Recognition of a rubrerythrin family protein by a three-helix minibinder

The target surface considered here is mostly helical. It offers a broad greasy area of leucine, isoleucine, phenylalanine, tyrosine and tryptophan side chains, fringed by lysine, arginine and glutamate. The protein is a rubrerythrin family member from an unclassified Bacillus, and the binder is a minibinder of 68 residues. Structures and binding effects alike were computed; nothing here was measured in a laboratory.

Target sequence: MYSYQHPNYYYDYYRQVDPQLEADIEKAINLKYNAINCLAQLSQQAPDNATKVVINEIREDDIKHYQAFQQIYRILTGKTLDAKITQVCGKTFKQGIEGSFIGEQYDSRFYLKIADSATNQTVKNIFYRAAIEDGIHANWFLYYMIKNK

Starting binder sequence: MTLPEQAAAVFARAARDNRLSPEERAFLRFSFARGFEFLAERGITVSDAEIYEFDQNTIRSYRRKMAQ

Predicted structure:
């Protein structure tokens, strides 16, 4: 039988895992997993190489966010989420750009709420960074919506 | 009038015409907060009609997402 760790550090750490935070991180992981899948399709649909390069860079950023979310999830819960594909991707480049714009804006706003409510500084830093970068991604998708209308 | 100022005026009309809830207004406002500034920095101009269409499409897509 394992004895518990020092009460002031490990006890508080393990006992302060917020069930709402756990659920929110699970949702964040699934959102990124699905976005990464649809961005691969969007990249294949891009009308020129310059656009494809930007979409691929955005996808790489989202992969970094996904990995960070899984890592913090594992630290807090001892688990890795088995994320599922549940999002239908846009059939055309135009539809995919519009869907990605909405997705990045929704995700950015959601991550700000996670970061604002979290007490763990590592969680705050991860989600503030993701929120800022998703906002930048959304600016690019708005630009492409104008250019490809 | 700057593109962000133009977009804010069109947003006010679109929000009224589509009877946006407080949450929908917040999302639409958030969605375009930096976007029109980003376009203006790149010398992009957009008509009132195009901005209204973007607002409408964003509202429609958001409502569809929330219904799932």
């Amino acid at each position: 039988m394992y004895s518990y760790q020092h009460p002031n550090y490990y006890y508080d750490y393990y006992r302060q895992v917020d069930p709402q935070l756990e659920a929110d991180i699970e949702k964040a992981i699934n959102l990124k997993y699905n976005a990464i899948n649809c961005l691969a399709q969007l990249s294949q649909q891009a009308p020129d190489n310059a656009t494809k390069v930007v979409i691929n860079e955005i996808r790489e950023d989202d992969i970094k966010h996904y990995q960070a979310f899984q890592q913090i999830y594992r630290i807090l819960t001892g688990k890795t989420l088995d994320a599922k594909i549940t999002q239908v991707c846009g059939k055309t480049f135009k539809q995919g750009i519009e869907g990605s714009f909405i997705g990045e804006q929704y995700d950015s706003r959601f991550y700000l709420k996670i970061a604002d409510s979290a007490t763990n500084q590592t969680v705050k830093n991860i989600f503030y960074r993701a929120a800022i970068e998703d906002g930048i991604h959304a600016n690019w998708f708005l630009y492409y919506m104008i250019k490809n209308k | 009038m700057t593109l962000p100022e133009q977009a804010a005026a069109v947003f006010a009309r679109a929000a009224r015409d589509n009877r946006l809830s407080p949450e929908e207004r917040a999302f639409l406002r958030f969605s375009f907060a930096r976007g029109f500034e980003f376009l203006a920095e790149r010398g992009i101009t957009v008509s009132d009609a195009e901005i209204y269409e973007f607002d409408q499409n964003t509202i429609r897509s958001y409502r569809r997402k929330m219904a799932q």

On the target, the greasy area is built from Phe101, Ile102, Tyr106, Trp140, Leu142, Tyr143, Met145 and Ile146, with Lys94, Glu98, Arg109 and Lys147 among its charged neighbors. The starting binder could not be placed on this surface with any certainty, so its contacts were unknown. It served as the first reference, meaning the best design so far, against which each step was judged.

The first step was the replacement of Val46, in the loop between the binder's second and third helices, by leucine. No contact could be assigned to the valine. Note re leucine in place of Val46: it was predicted to weaken affinity for the target. The variant could not be placed reliably either, so the contacts offer no explanation. The starting design remained the reference.

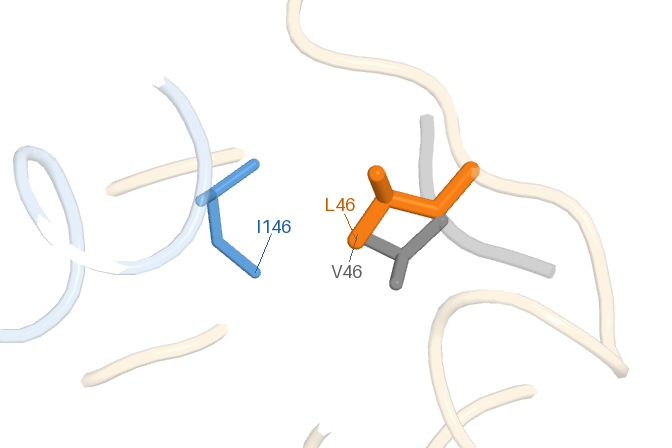
Leucine (orange) in place of the binder's Val46 (gray), with Ile146 of the target in blue. Here and below, any dashes link polar atoms that lie close in one sampled model; the text counts only contacts that most of the models share.

The next step put tyrosine in place of Leu39, in the binder's second helix, where the leucine's partners were likewise unknown. This replacement was flagged as probably looser than the reference. Tyrosine is bulkier and carries a polar hydroxyl, which may have suited the position less well, but no dependable contacts were available to test the idea. The reference stayed as it was.

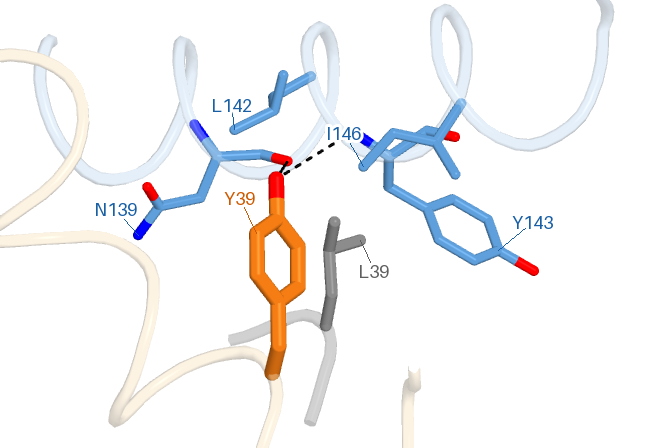
Tyrosine in place of the binder's Leu39, with target residues Asn139, Leu142, Tyr143 and Ile146.

Alanine then took the place of Glu23, near the start of the second helix, again with no known contacts. Introducing it into the binder decreased the predicted affinity for the target. The replacement removed a negative charge, yet with no reliable placement before or after, the cause stayed open. The reference was kept.

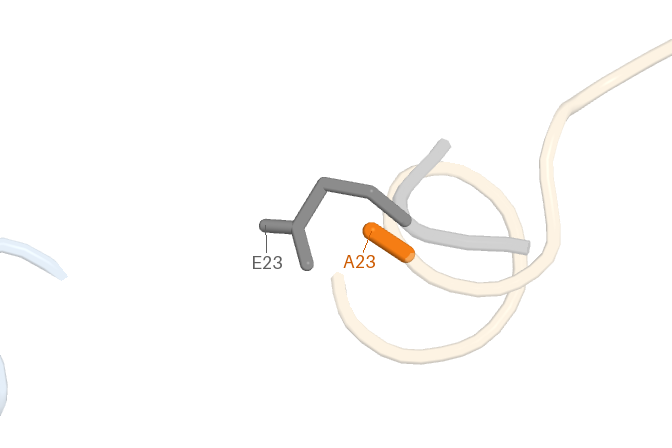
Alanine in place of the binder's Glu23, the old binder laid onto the new pose; no target residue is close enough to be drawn.

Consider next proline in place of Ala26, one turn further along the same helix; the alanine had no assigned partner. Relative to the reference, the computed affinity was lowered. Proline lacks the backbone hydrogen that helices use for their internal bonding, so a disturbed helix is a likely reason. The starting design still stood.

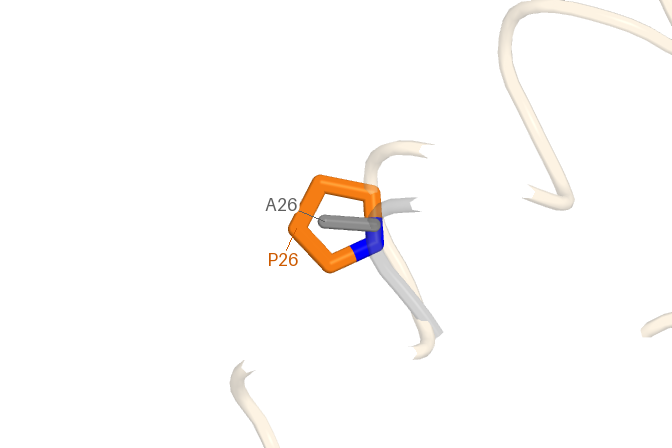
Proline in place of the binder's Ala26, the old binder laid onto the new pose; no target residue is close enough to be drawn.

Proline was also tried in place of Phe32, near the middle of the second helix, where the aromatic ring had no assigned contact. In this variant the modelled interaction with the target was weakened. The same disturbance of the helix may apply, though the placement was again uncertain. The reference did not change.

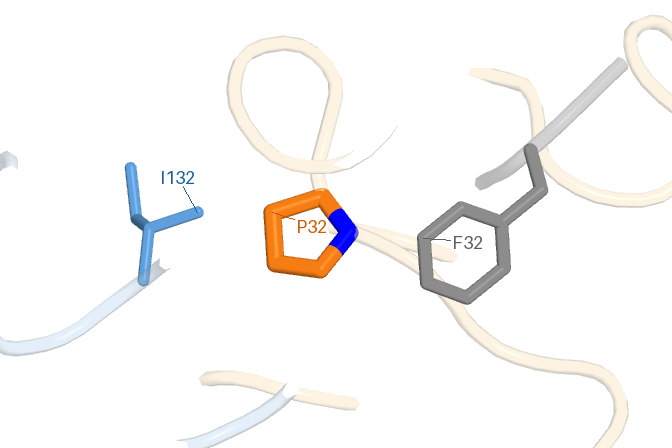
Proline in place of the binder's Phe32, the old binder laid onto the new pose, with Ile132 of the target.

Two replacements came together in the following step: isoleucine for Arg25, in the second helix, and valine for Ile44, in the loop after it. Neither original residue had a known partner. The pair was expected to improve binding, and by a large margin. The binder now settled in a well-defined position, with Val44 lightly touching Tyr143 and Lys147 of the target and Ile25 making no lasting contact. Such slight contacts do not account for so large a gain, nor can it be divided between the two. Both replacements were carried forward in the new reference.

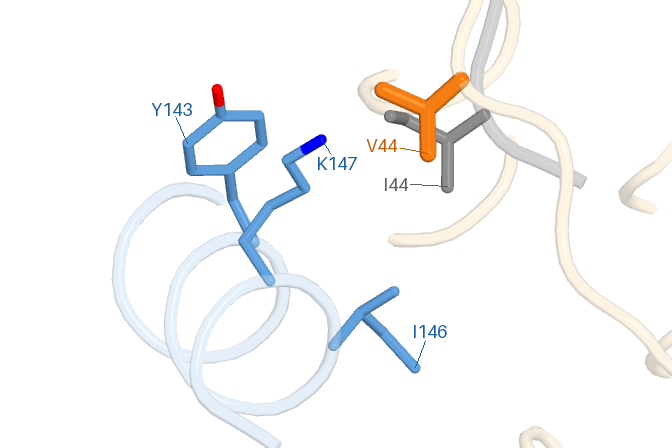
Valine in place of the binder's Ile44, with target residues Tyr143, Ile146 and Lys147.

With the binder placed, Leu39 could be seen lying against Leu142, Tyr143 and Ile146 of the target. The next step put isoleucine there. Note re this replacement: it was predicted to weaken affinity for the target greatly. The variant lost its reliable placement. Isoleucine is as greasy as leucine but branches closer to the backbone, so shape is the probable difficulty. Leu39 was retained.

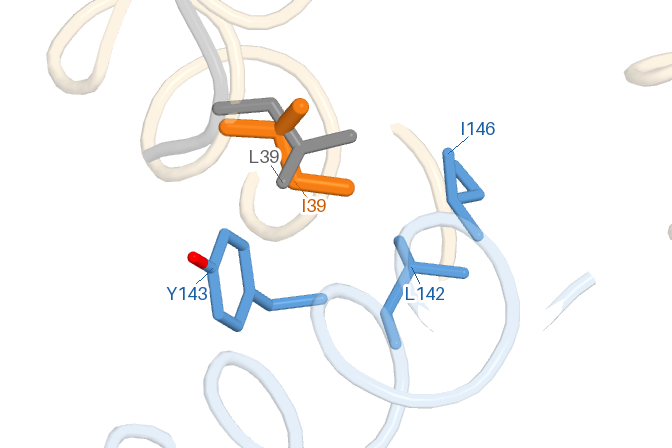
Isoleucine in place of the binder's Leu39, with target residues Leu142, Tyr143 and Ile146.

Phenylalanine was then placed at the same Leu39, together with asparagine in place of Gly35, one turn earlier, where the glycine grazed Asn139 and Leu142 of the target. The double replacement was flagged as probably much looser than the reference. No dependable contacts survived. Both new side chains are larger than the old, and crowding is a plausible cause, though the two effects cannot be separated. Neither was kept.

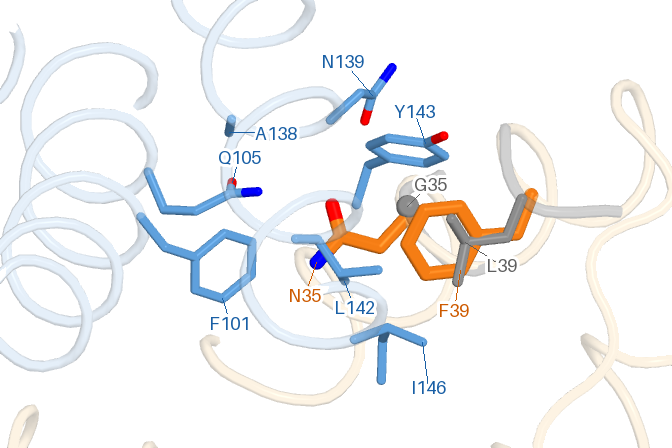
Phenylalanine for Leu39 and asparagine for Gly35 in the binder, the variant laid onto the earlier pose, with target residues Phe101, Gln105, Ala138, Asn139, Leu142, Tyr143 and Ile146.

Another pair put lysine in place of Leu39 and valine in place of its neighbor Phe38, whose ring lay against Asn139, Trp140 and Tyr143 of the target. Introducing the two into the binder sharply decreased its predicted affinity. The binding position was lost. A charged side chain facing greasy residues, beside a smaller one where a ring had been, would be expected to cost contact, but the shares are unknown. The reference stood.

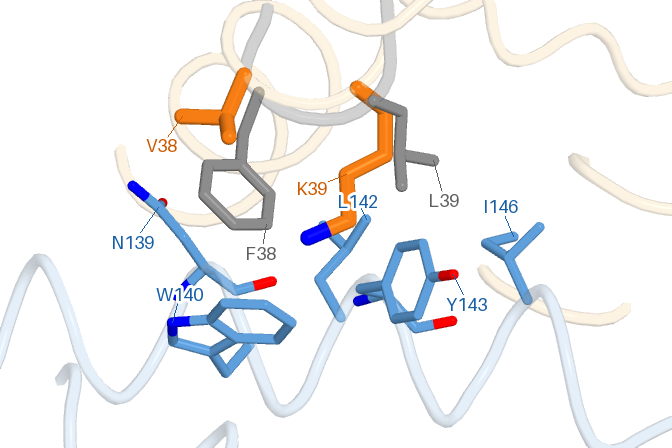
Lysine for Leu39 and valine for Phe38 in the binder, the variant laid onto the earlier pose, with target residues Asn139, Trp140, Leu142, Tyr143 and Ile146.

Consider lysine in place of Phe54, in the third helix, where the ring rested on Phe101, Leu142, Met145 and Ile146 of the target. Relative to the reference, the computed affinity was lowered by a wide margin. Lys54 still lay against Met145 and Ile146, and its side chain formed a hydrogen bond to the backbone of Met145. Elsewhere Phe32 gained contact with Leu142, Val44 with Tyr143, and Asn57 a hydrogen bond to Glu98. These gains evidently did not compensate, perhaps because Lys54 brought a positive charge close to the target's Lys94. Phe54 was kept.

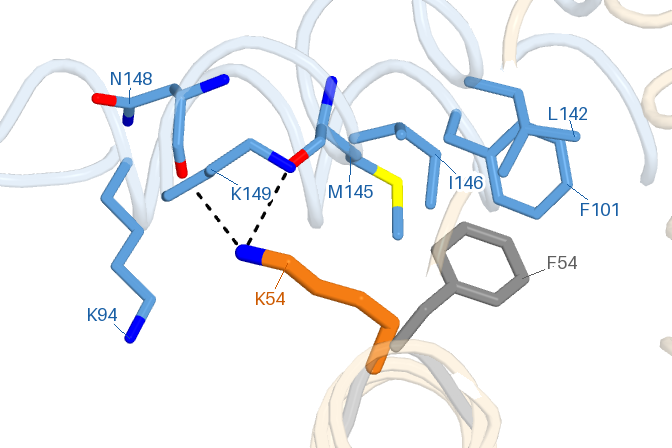
Lysine in place of the binder's Phe54, with target residues Lys94, Phe101, Leu142, Met145, Ile146, Asn148 and Lys149.

The next step combined arginine for Phe27, in the second helix, with histidine for Ser61, in the third. Phe27 lay against Gln105, Tyr106 and Arg109 of the target, with a hydrogen bond from its backbone to Arg109; Ser61 rested on Glu98. In this variant the modelled interaction with the target was greatly weakened, and neither new residue had a dependable contact. Arginine at 27 would set like charge near Arg109, a possible reason, though the part played by histidine is unresolved. Both replacements were dropped.

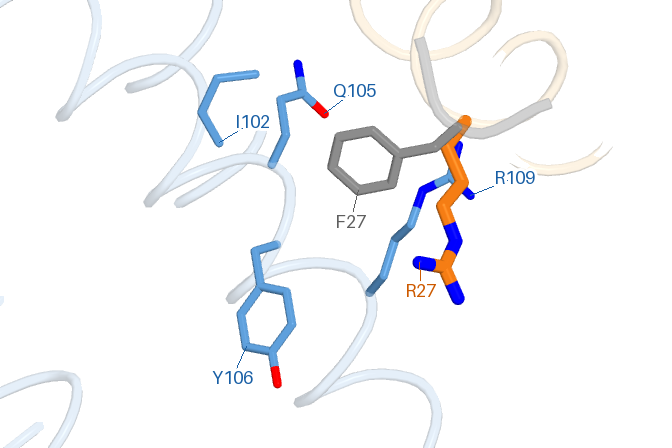
Arginine in place of the binder's Phe27, the variant laid onto the earlier pose, with target residues Ile102, Gln105, Tyr106 and Arg109.

Met66, near the end of the third helix, touched Tyr106 of the target, and tyrosine was put in its place. This replacement was expected to weaken binding. Tyr66 reached both Ile102 and Tyr106, and Val44 gained contact with Tyr143. Against that, the binder's Lys65 lost its contacts with Ile102 and Tyr106, and the backbone hydrogen bond from Phe27 to Arg109 disappeared. The larger ring may have displaced Lys65. Met66 stayed in the reference.

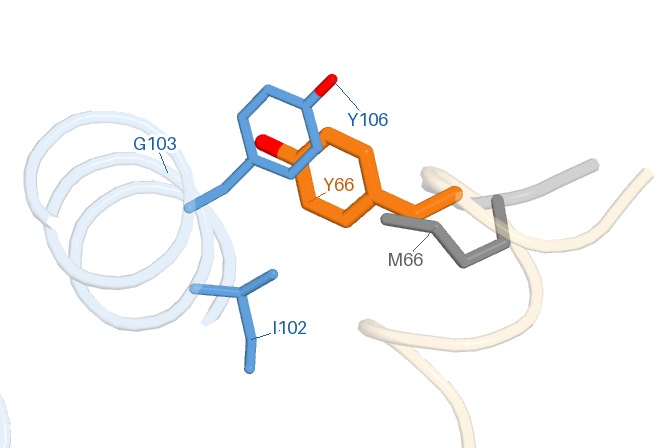
Tyrosine in place of the binder's Met66, with target residues Ile102, Gly103 and Tyr106.

Histidine next replaced Asp55, in the third helix beside Phe54; the aspartate had no lasting contact with the target. Note re histidine in place of Asp55: it was predicted to improve affinity for the target by a large margin. His55 made no lasting contact either. Nearby, Asn57 gained a hydrogen bond to Glu98 and Thr58 a contact with Met145, while Phe30 lost contact with Arg109 and Phe32 with Phe101. This mixed exchange does not explain the size of the gain. Histidine was carried forward, joining Ile25 and Val44 in the reference.

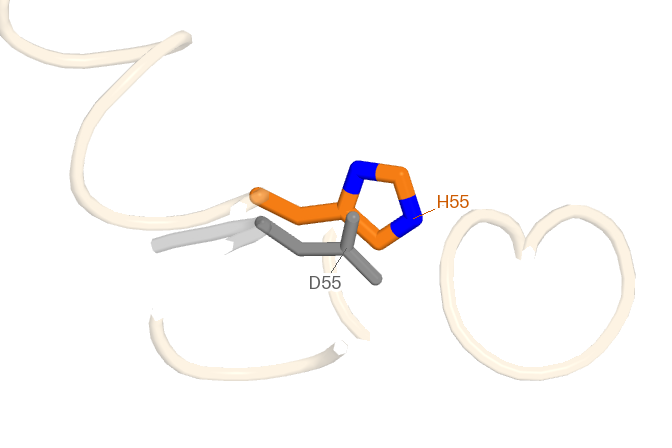
Histidine in place of the binder's Asp55; no target residue is close enough to be drawn.

Leucine in place of Val46 was now tried again, in the changed background, where the valine lay against Ile146 of the target. It was flagged as probably much looser than the reference. Leu46 kept the contact with Ile146, but Phe36 lost its own contact with that residue and Phe38 its contact with Tyr143. The slightly larger side chain may have pushed these rings aside. Val46 was retained.

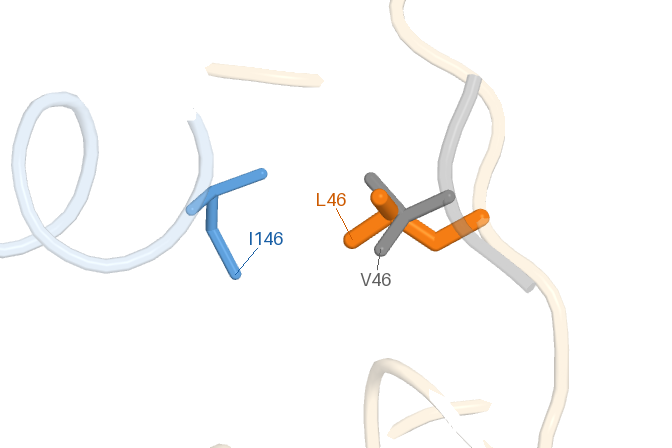
Leucine in place of the binder's Val46 in the later background, with Ile146 of the target.

Two replacements followed together: asparagine for Arg34, which grazed Asn139 of the target from the second helix, and methionine for Tyr62, which lay against Ile102 from the third. Introducing them into the binder decreased its predicted affinity. Asn34 still grazed Asn139, while Met62 met Ile102 only lightly. Loss of the aromatic ring may have mattered, but the pair was not separated. The reference was unchanged.

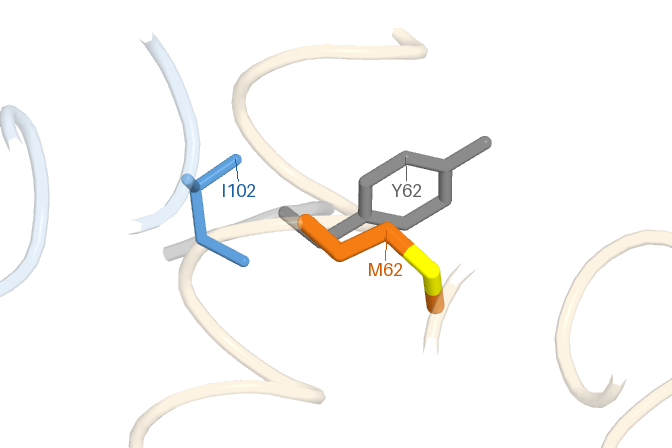
Methionine in place of the binder's Tyr62, with Ile102 of the target.

Consider tyrosine in place of Phe32, which made light contact with Phe101 and Leu142 of the target, combined with phenylalanine in place of Tyr62, still resting on Ile102. Relative to the reference, the computed affinity was lowered considerably. Yet both new residues kept the contacts of the old, so the contacts do not explain the loss. It may lie in the hydroxyl group added at one position or removed at the other. Neither replacement was kept.

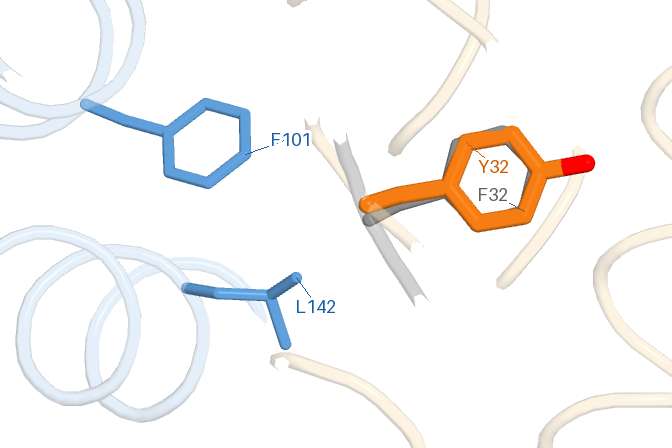
Tyrosine in place of the binder's Phe32, with target residues Phe101 and Leu142.

A further pair put threonine in place of Arg42, at the end of the second helix against Tyr143 of the target, and phenylalanine in place of Asn57, which held Glu98 by a hydrogen bond and close contact. In this variant the modelled interaction with the target was greatly weakened. Thr42 still touched Tyr143, and Phe57 lay against Lys94 and Glu98. Ser61 lost its contact with Glu98 and its side chain's hydrogen bond to that residue's backbone; the backbone bond from Phe27 to Arg109 also went. Phenylalanine's side chain cannot replace asparagine's hydrogen bond, a likely part of the loss, though the pair was not separated. Arg42 and Asn57 were retained.

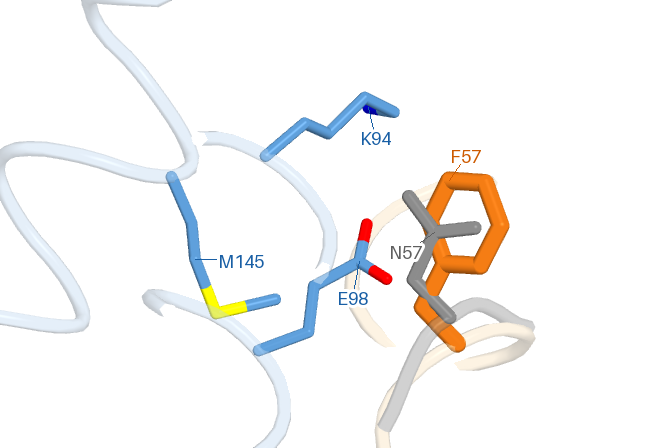
Phenylalanine in place of the binder's Asn57, with target residues Lys94, Glu98 and Met145.

The best design overall was therefore the one bearing Ile25, Val44 and His55, predicted to bind far better than the starting design.

Final binder sequence: MTLPEQAAAVFARAARDNRLSPEEIAFLRFSFARGFEFLAERGVTVSDAEIYEFHQNTIRSYRRKMAQ

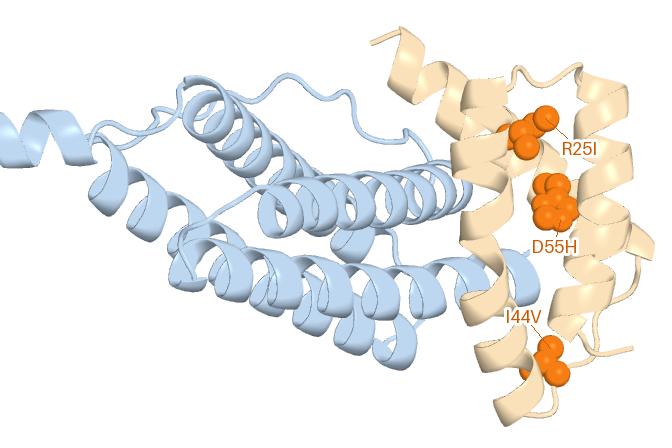
The whole final complex, target in pale blue and binder in pale orange, with the side chains that differ from the start as orange spheres.

What this target wants, as far as the predictions show, is a greasy face on the binder's second and third helices. Leu39 is its most thoroughly tested position: isoleucine alone was strongly disfavored, tyrosine was disfavored in the starting background, and phenylalanine and lysine fared badly in pairs. Phe54 should stay aromatic and uncharged, since lysine there sits close to the target's Lys94. Phe27, Phe36 and Phe38 supply further rings against the target, and the pairs that changed Phe27 or Phe38 did poorly. In the loop, Val46 is favored over leucine, which lost ground in both backgrounds. At the far end of the third helix, Met66 is favored over tyrosine, even though tyrosine touched more of the target at that point.

Around Glu98 of the target the need is polar: Asn57 and Ser61 both form hydrogen bonds there, and the pairs that replaced either one were disfavored. Tyr62 appears worth keeping, with the doubt that it was only ever changed alongside another residue. Proline within the second helix is best avoided, although it was tested only before the binder had a reliable position.

Two lessons concern what contacts cannot show. Histidine at position 55 was strongly favored without touching the target, and isoleucine at 25 with valine at 44 brought a large gain that their few contacts do not explain. The predictions therefore favor preserving the greasy core and the polar grip on Glu98, while leaving room to test positions outside the direct interface.